The target was a GNAT family acetyltransferase from Bacillaceae. The site ran from a helical face, through a largely aromatic pocket, to a neighbouring set of strands and loops.

Target sequence: MKIRKAQLKDAEAIAHVHVSSWQSTYQHVIEEEYIQSLNVENRITLWETVLTKQINGQTVLLAETEQGEIVGFISGGKERTKRYGYDGEIYAIYLLDQYQGKGYGTQLFKSFVENMKEEGYESILVWVLTQNPYKRFYEKFGATPVEAEEVTIGKGTYQETAYGWKRMDVLEEQLNKMAM

Starting 69-residue minibinder: MRRRRRRLPRSQYQAIAAIILDEVDHGHAHVSEEEVELLREALRGGADAEPPDDEVLEIFFRVFFPRVP

A model of the two together, with the target as the first chain:
């Protein structure tokens, strides 16, 4: 498994991972009509735009198998609200279902934290649906709850919880211990 | 200071505006009336129009990453 920066040519592969992971993760959490409406071509346009313009100063890393398959990605940059005292934000982290539970998420996250620290970020947060079991991934690395808010996705309203790390050096230390 | 990245073609701004407006029509995205007008202007742009506003790209990102307002 190789972690590398995404390039414009990767937009289609990232879009497929994005849609597939949303479907597998949220199928029974988020309204079915919205899940069924997810459109890979719209996501290709999204990722082409992100990778061309680097919206919000965005870092995008991907996980690639030895056979060249893109199986996961992480995206993040400037914290969007500027209300919680965090300077960075994870916008998305996803792995294809069959690649979960193998340490690849930790490898993605570790590499992302290294890149964000090099860019001068001192803290990060991530919003996660409160019902999403993957919130335990963040708690495992010492994230603490920051805020809970409601979000509208499609026609439904859901609760999200922000988890945060105030100290990137402490987070990096935690990731180094567990990724070794 | 960061410099401007590559410009997107007008056709891509138009495609983006169309995507966002379609999501609004289906009740899958929520934008202000002012933002709707911005998107419609981007969609209508021709050779004589001013360059599309990069706010279109910020709306696009917000619509597809709604988990953080």

Every structure and binding outcome described here was computed, and none was measured. At the start, the binder's first and third helices lay along the target's N42 to K53 stretch. Binder F65 reached toward target H18, W47 and Y91, while binder H28 and H30 sat near target G154. Each round altered the incumbent, meaning the best design so far.

## Round 1: L8E, H28R, F61Y

With L8E, H28R and F61Y, predicted binding was greatly weakened relative to the incumbent. Binder L8 had rested on target T52 and K53, binder H28 on target Y34 and G154, and binder F61 among target I55, Q58, R80 and Y91. The variant could not be placed reliably, so the effects of the new charges and the added hydroxyl were unreadable.

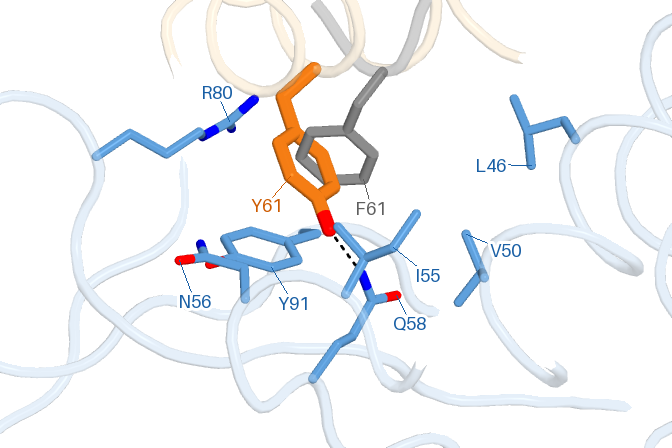
Binder F61Y near target I55, Q58, R80 and Y91, with the old side chain gray, the new one orange and target residues blue. These views use one predicted model apiece and draw its polar contacts as dashes; the text counts only contacts that most of the models share.

## Round 2: R2W, H28R, L57I

For R2W, H28R and L57I, predicted binding was far lower. Binder R28 lay against target Y34 and S37 but lacked the histidine's hydrogen bond to S37 and its contact with G154. In the binder's third helix, I57 met target I55 instead of T49 and K53, while near the N-terminus W2 found no lasting partner. Any of these could have contributed.

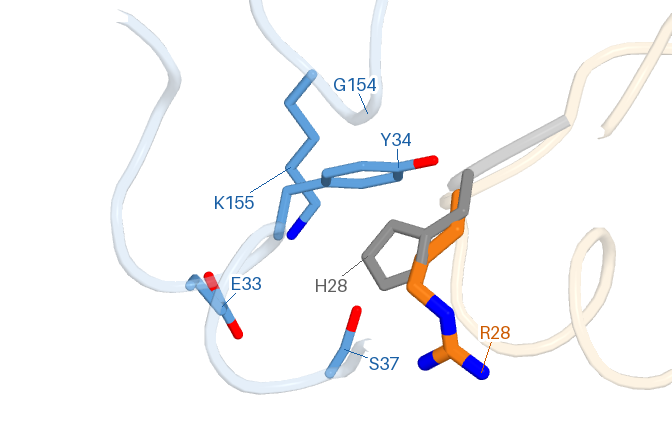
Binder H28R beside target Y34, S37 and G154.

## Round 3: G27T, V68M

Computed against the incumbent, G27T with V68M was strongly negative for binding. Binder T27 settled on target Y34 and G154, while its neighbour H28 lost Y34 and the S37 hydrogen bond, bonding to the G154 backbone instead. Replacing a flexible glycine may have rearranged this loop unfavorably. In the binder's tail, M68 gained a backbone hydrogen bond to target Y94.

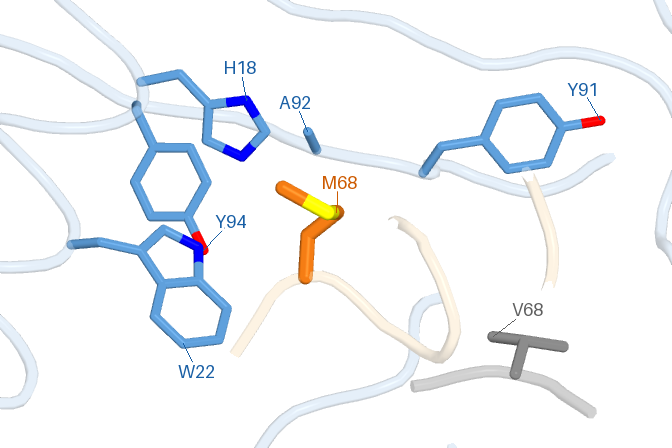
Binder V68M near target W22, Y91 and Y94, with the old binder overlaid on the new pose.

## Round 4: H30L, F61L

For H30L and F61L, the model expected binding to fall steeply. Binder H30 had touched target T152 and hydrogen-bonded to the G154 backbone; leucine, whose side chain cannot form such bonds, kept neither contact. Binder L61 retained target I55 but lost Q58, R80 and Y91, suggesting that it was too small to replace the ring.

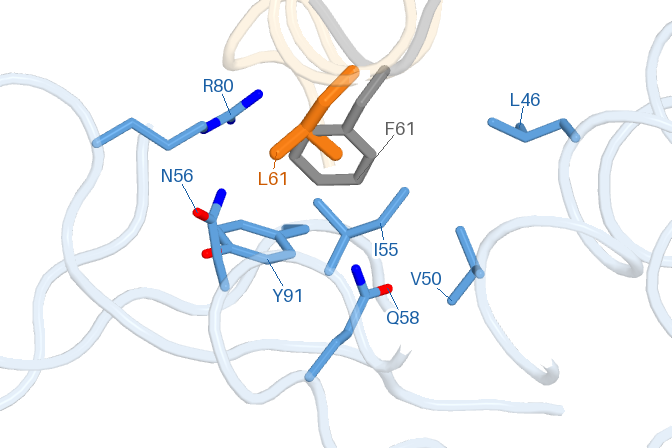
Binder F61L among target I55, Q58, R80 and Y91.

## Round 5: D54L, R67Q

In the D54L and R67Q variant, the binder's predicted hold was weaker. Leucine removed the salt bridge from binder D54, in the third helix, to target K53. In the tail, Q67 lay against target W22 and L129, whereas the arginine had only grazed W127, V128 and E160. The whole binder shifted, perhaps because a charged tether had gone.

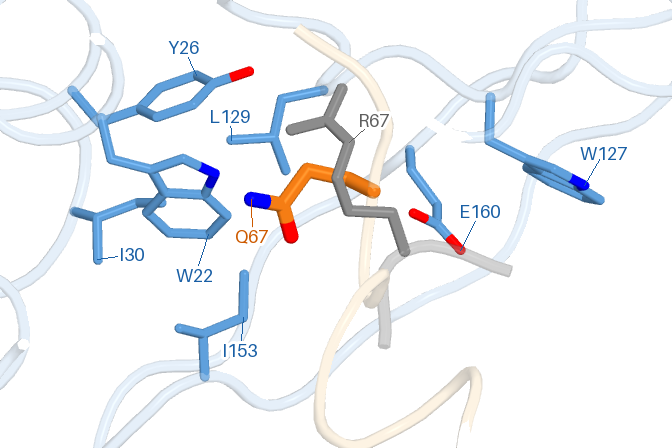
Binder R67Q near target W22, W127, L129 and E160.

## Round 6: R6H, Q12E, D54P

Introduced into the binder, R6H, Q12E and D54P compromised predicted affinity. The salt bridge to target K53 vanished again, and the pose again moved. Binder E12 traded the glutamine's hydrogen bond to target T49 for one to the N56 backbone, while binder H6 only skimmed the surface. Both shifted poses had followed the loss of D54, hinting that it helped position the binder.

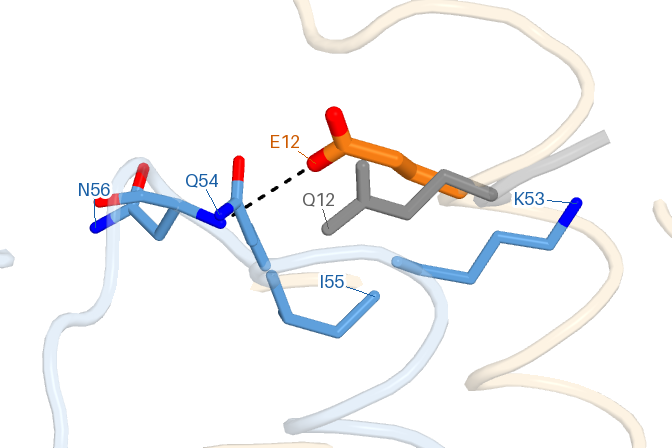
Binder Q12E near target I55 and N56, with the old binder overlaid on the new pose.

## Round 7: Q12Y, Y13F, H28L

Q12Y, Y13F and H28L left predicted binding much weaker than the incumbent's. In the binder's first helix, Y12 hydrogen-bonded to target T49 and the T45 backbone, while F13 had no regular partner. Binder L28 touched target Y34 and S37 but lost G154 and the S37 hydrogen bond, and the salt bridge to target K53 also disappeared. These losses may have outweighed the tyrosine's gains.

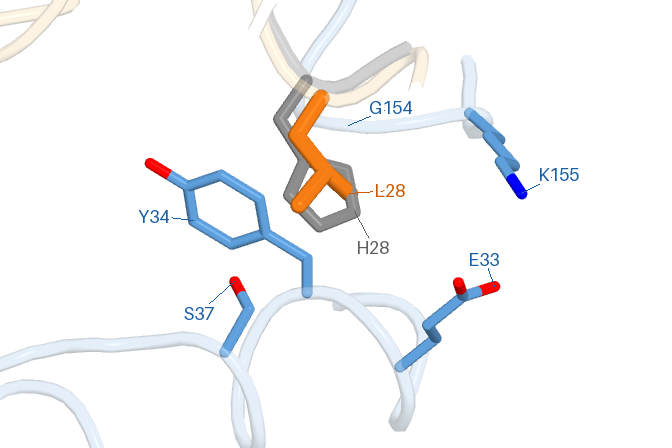
Binder H28L beside target Y34, S37 and G154.

## Round 8: L57T, V68L

For L57T and V68L, computed binding was lower. Binder T57 kept the leucine's partners, target T49 and K53. Binder L68 nestled among target W22, Y26, L129, I153 and E160 and made backbone hydrogen bonds to Y26 and Y94, far more than the valine had done. The contacts did not explain the decline: a fuller interface need not rank higher.

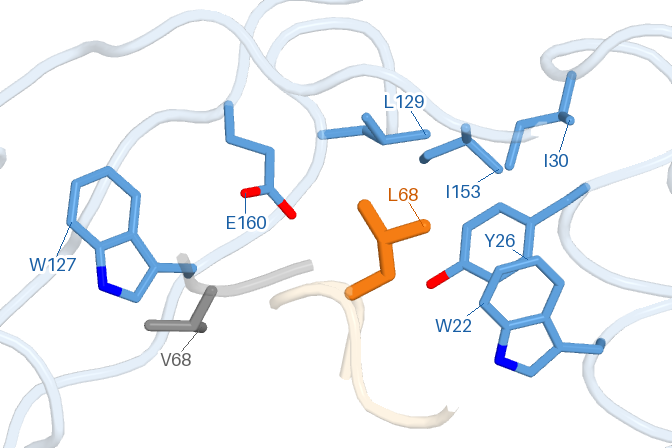
Binder V68L among target W22, Y26, L129 and I153, with the old binder overlaid on the new pose.

## Round 9: E23D, R67E

Set against the incumbent, E23D with R67E was computed to be negative for binding. The shorter D23, in the binder's first helix, lost faint contacts with target Y34 and N42. Binder E67 remained loosely placed but now put a negative charge near target E160, so repulsion was a plausible contributor.

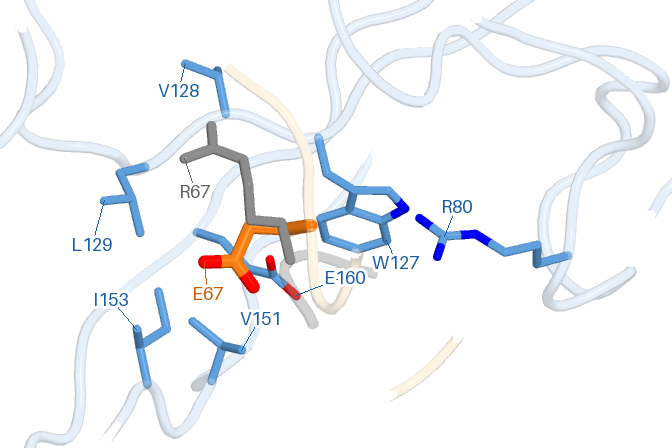
Binder R67E near target R80, V151 and E160.

## Round 10: H30L, R67L

For H30L and R67L, the model expected binding to drop. Binder L30 stayed on target T152 this time, but again lacked the hydrogen bond to G154. Binder L67 leaned on target L129, and binder P66 picked up target W22 and I153. These nonpolar contacts apparently did not make up for removing the histidine and arginine.

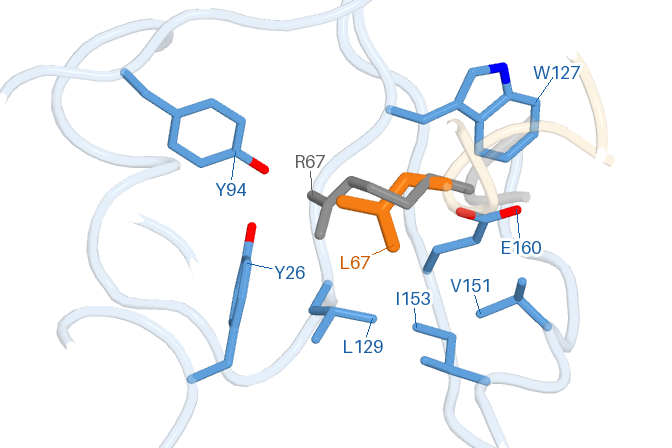
Binder R67L near target W127, L129 and E160.

## Round 11: F60M, V68H

In the F60M and V68H variant, the binder's modelled hold was essentially unchanged. Binder M60 kept target L46 and T49 while releasing T45, and binder H68 touched target L129. A flexible nonpolar side chain seemed an adequate substitute for the ring at 60. The starting design remained the incumbent.

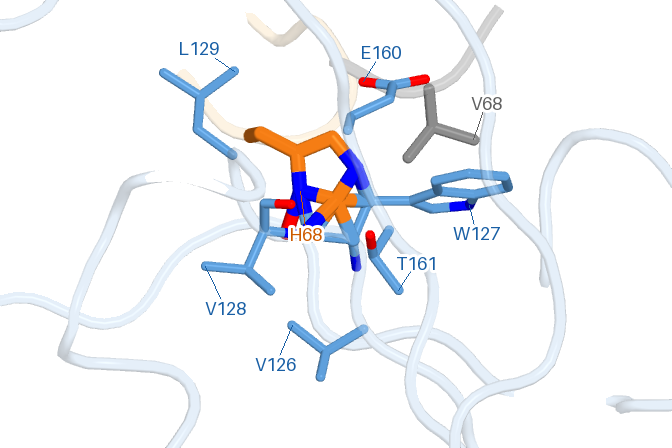
Binder V68H near target W127, L129 and E160.

## Round 12: H28F, F65M

Introducing H28F and F65M improved predicted affinity, and both were carried forward. Binder F28 gave up the hydrogen bond to target S37 but spread across E33, Y34, S37, G154 and K155. Since arginine and leucine had covered less of this patch, a broad ring may have mattered more than the bond.

Binder M65 kept target L46, W47 and Y91 and the backbone hydrogen bond to R80, though it lost H18. Neither change was tried alone, so the credit could not be divided. The hydrogen bond from binder R5 to target Q54, missing in many earlier variants, was absent here too and looked dispensable.

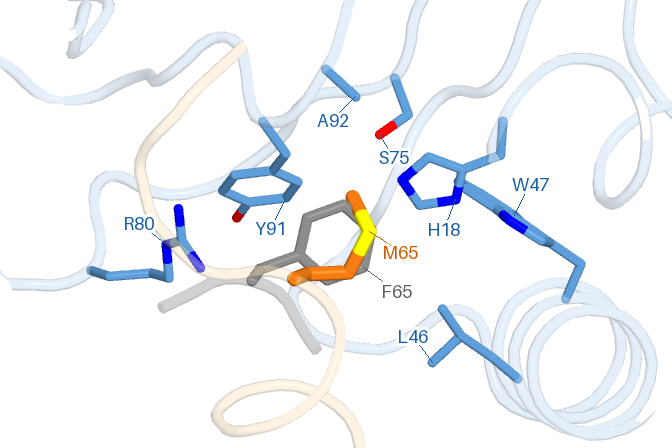
Binder F65M among target H18, L46, W47, R80 and Y91.

## Round 13: H30Y, R67W

With H30Y and R67W, predicted binding weakened relative to the new incumbent. In that incumbent, binder R67 lay on target W127 and formed salt bridges with E149 and E160, despite the nearby positive charge of R83. The uncharged tryptophan only brushed this area. Binder Y30 kept target T152 but lost the G154 hydrogen bond, so either change could have been costly.

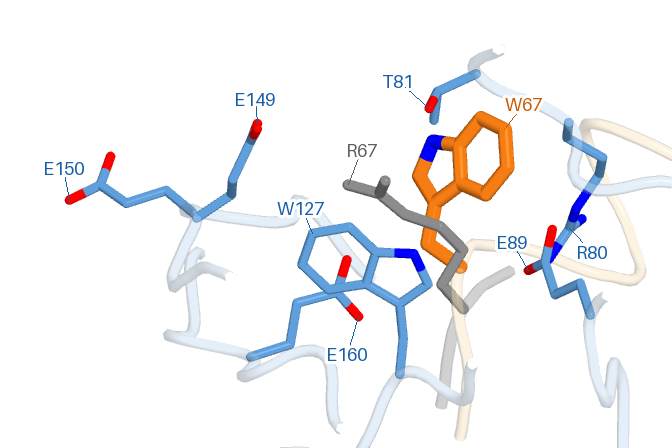
Binder R67W near target W127, E149 and E160.

## Round 14: I16V, F60H, F64Y

For I16V, F60H and F64Y, predicted binding was much lower. Binder H60 and Y64 kept their predecessors' partners, including target L46, and Y64 added a hydrogen bond to target N42. Binder V16, like the isoleucine, made only slight contact. Burying more polar rings beside a leucine may have cost more in lost contact with water than the new bond repaid.

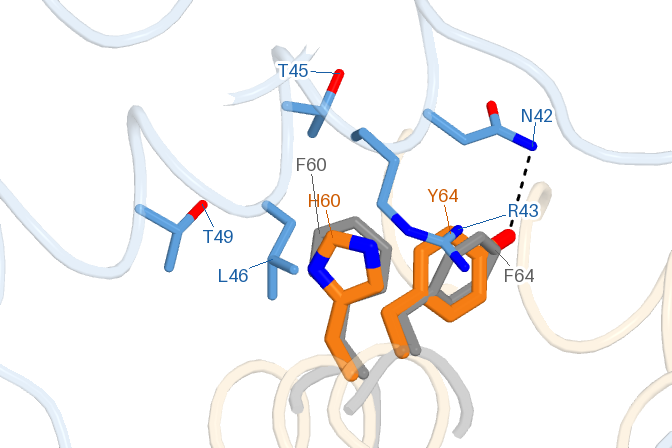
Binder F60H and F64Y against target N42, R43, T45 and L46.

## Round 15: I19F, E23D

Compared with the incumbent, I19F with E23D was flat for computed binding and was not retained. Binder F19 added target E41 to the isoleucine's contacts with N42 and T45, but binder M65 slipped off target L46 and Y91. Binder D23 again made no steady contact, and its tolerance here cast more suspicion on R67E in round 9.

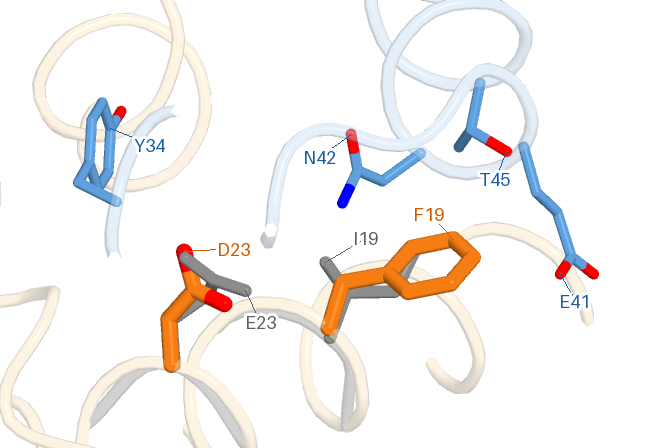
Binder I19F and E23D near target Y34, E41, N42 and T45.

## Round 16: H26R, L57A, P69A

For H26R, L57A and P69A, the model expected binding to rise, and the variant became the incumbent. Binder A69 formed a backbone-to-backbone hydrogen bond with target W127, replacing the proline's contacts around that strand and its bond to target Y26. Unlike proline, alanine has a backbone NH to donate, which may suit a strand edge.

Binder A57 largely withdrew from target T49 and K53, while binder F60 regained T49 and binder D53 formed a salt bridge with target K53. Binder R26, like the histidine, only grazed target K155. No single change could be credited.

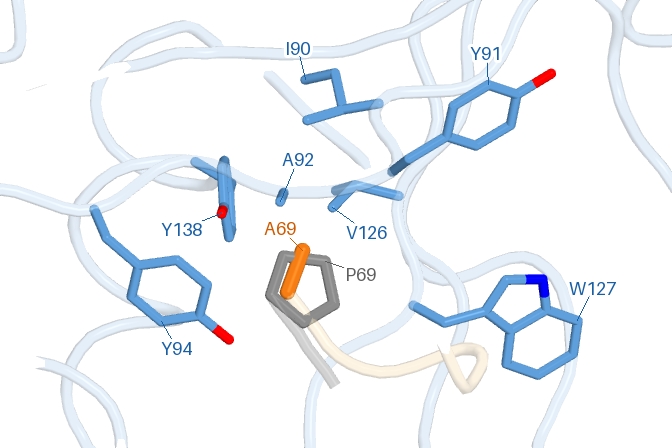
Binder P69A beside target A92, V126 and W127.

## Round 17: Q12L, S32T, D54N

In the Q12L, S32T and D54N variant, the predicted hold on the target was about the same, and the incumbent stayed. Binder N54 replaced the salt bridge to target K53 with a hydrogen bond. Unlike leucine or proline, asparagine preserved a polar link, which may have sufficed with binder D53 alongside. Binder L12 and T32 made little or no contact.

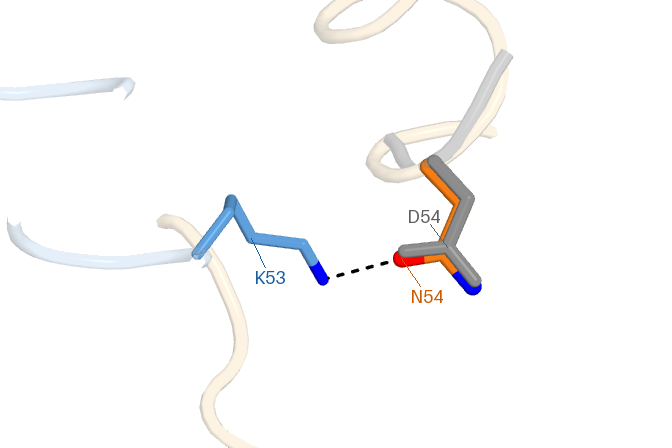
Binder D54N beside target K53.

## Round 18: A18R, L43Y

Introduced together, A18R and L43Y roughly conserved predicted affinity and were not kept. These positions, in the binder's first and second helices, had no lasting target contact before or after, which probably explained their small effect.

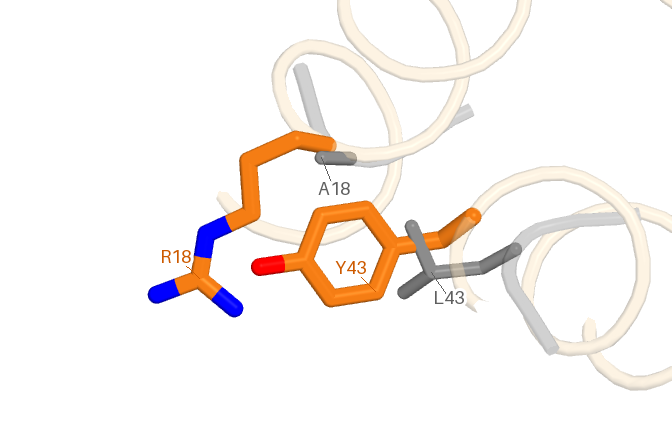
Binder A18R and L43Y, with no target residue near enough to draw.

## The final design

The best design overall came from round 16. It carried H26R, H28F, L57A, F65M and P69A, had a confidently modelled interface, and was predicted to bind better than the start.

Final sequence: MRRRRRRLPRSQYQAIAAIILDEVDRGFAHVSEEEVELLREALRGGADAEPPDDEVAEIFFRVFMPRVA

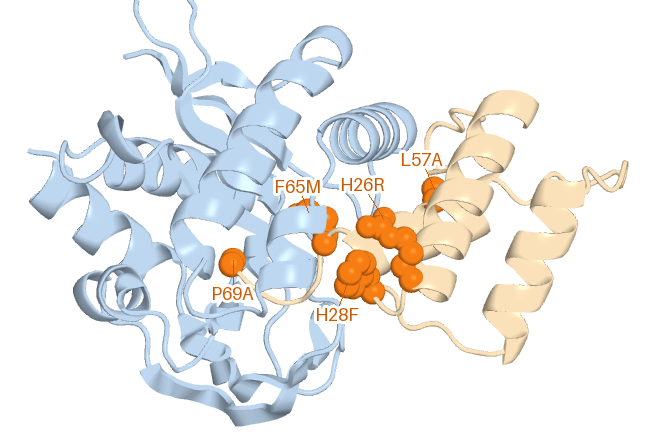
The final complex, with the target pale blue, the binder pale orange and side chains differing from the start as orange spheres.

## What this target wants from a binder

The predictions favored a nonpolar core, with binder F60, F64 and M65 around target L46 and binder F61 against target I55 and Y91. Binder L8, I16 and I19 lined the same target helix as F60. Methionine appeared acceptable at binder position 60, and a small residue at 57.

Around that core, the predictions favored phenylalanine at binder position 28 against target Y34, and histidine at 30 bonding to the target's G154 backbone. They also favored aspartate or asparagine at binder position 54 facing target K53, arginine at 67 facing target E149 and E160, and alanine at 69 pairing with target W127.

Variants were predicted to fare worse with more polar rings at binder positions 60, 61 or 64, leucine at 61, threonine at 27, arginine or leucine at 28, a nonpolar residue at 54, or any tested replacement of H30 or R67. Because changes always came in groups, these preferences remained inferences, and extra contacts alone did not reliably signal better predicted binding.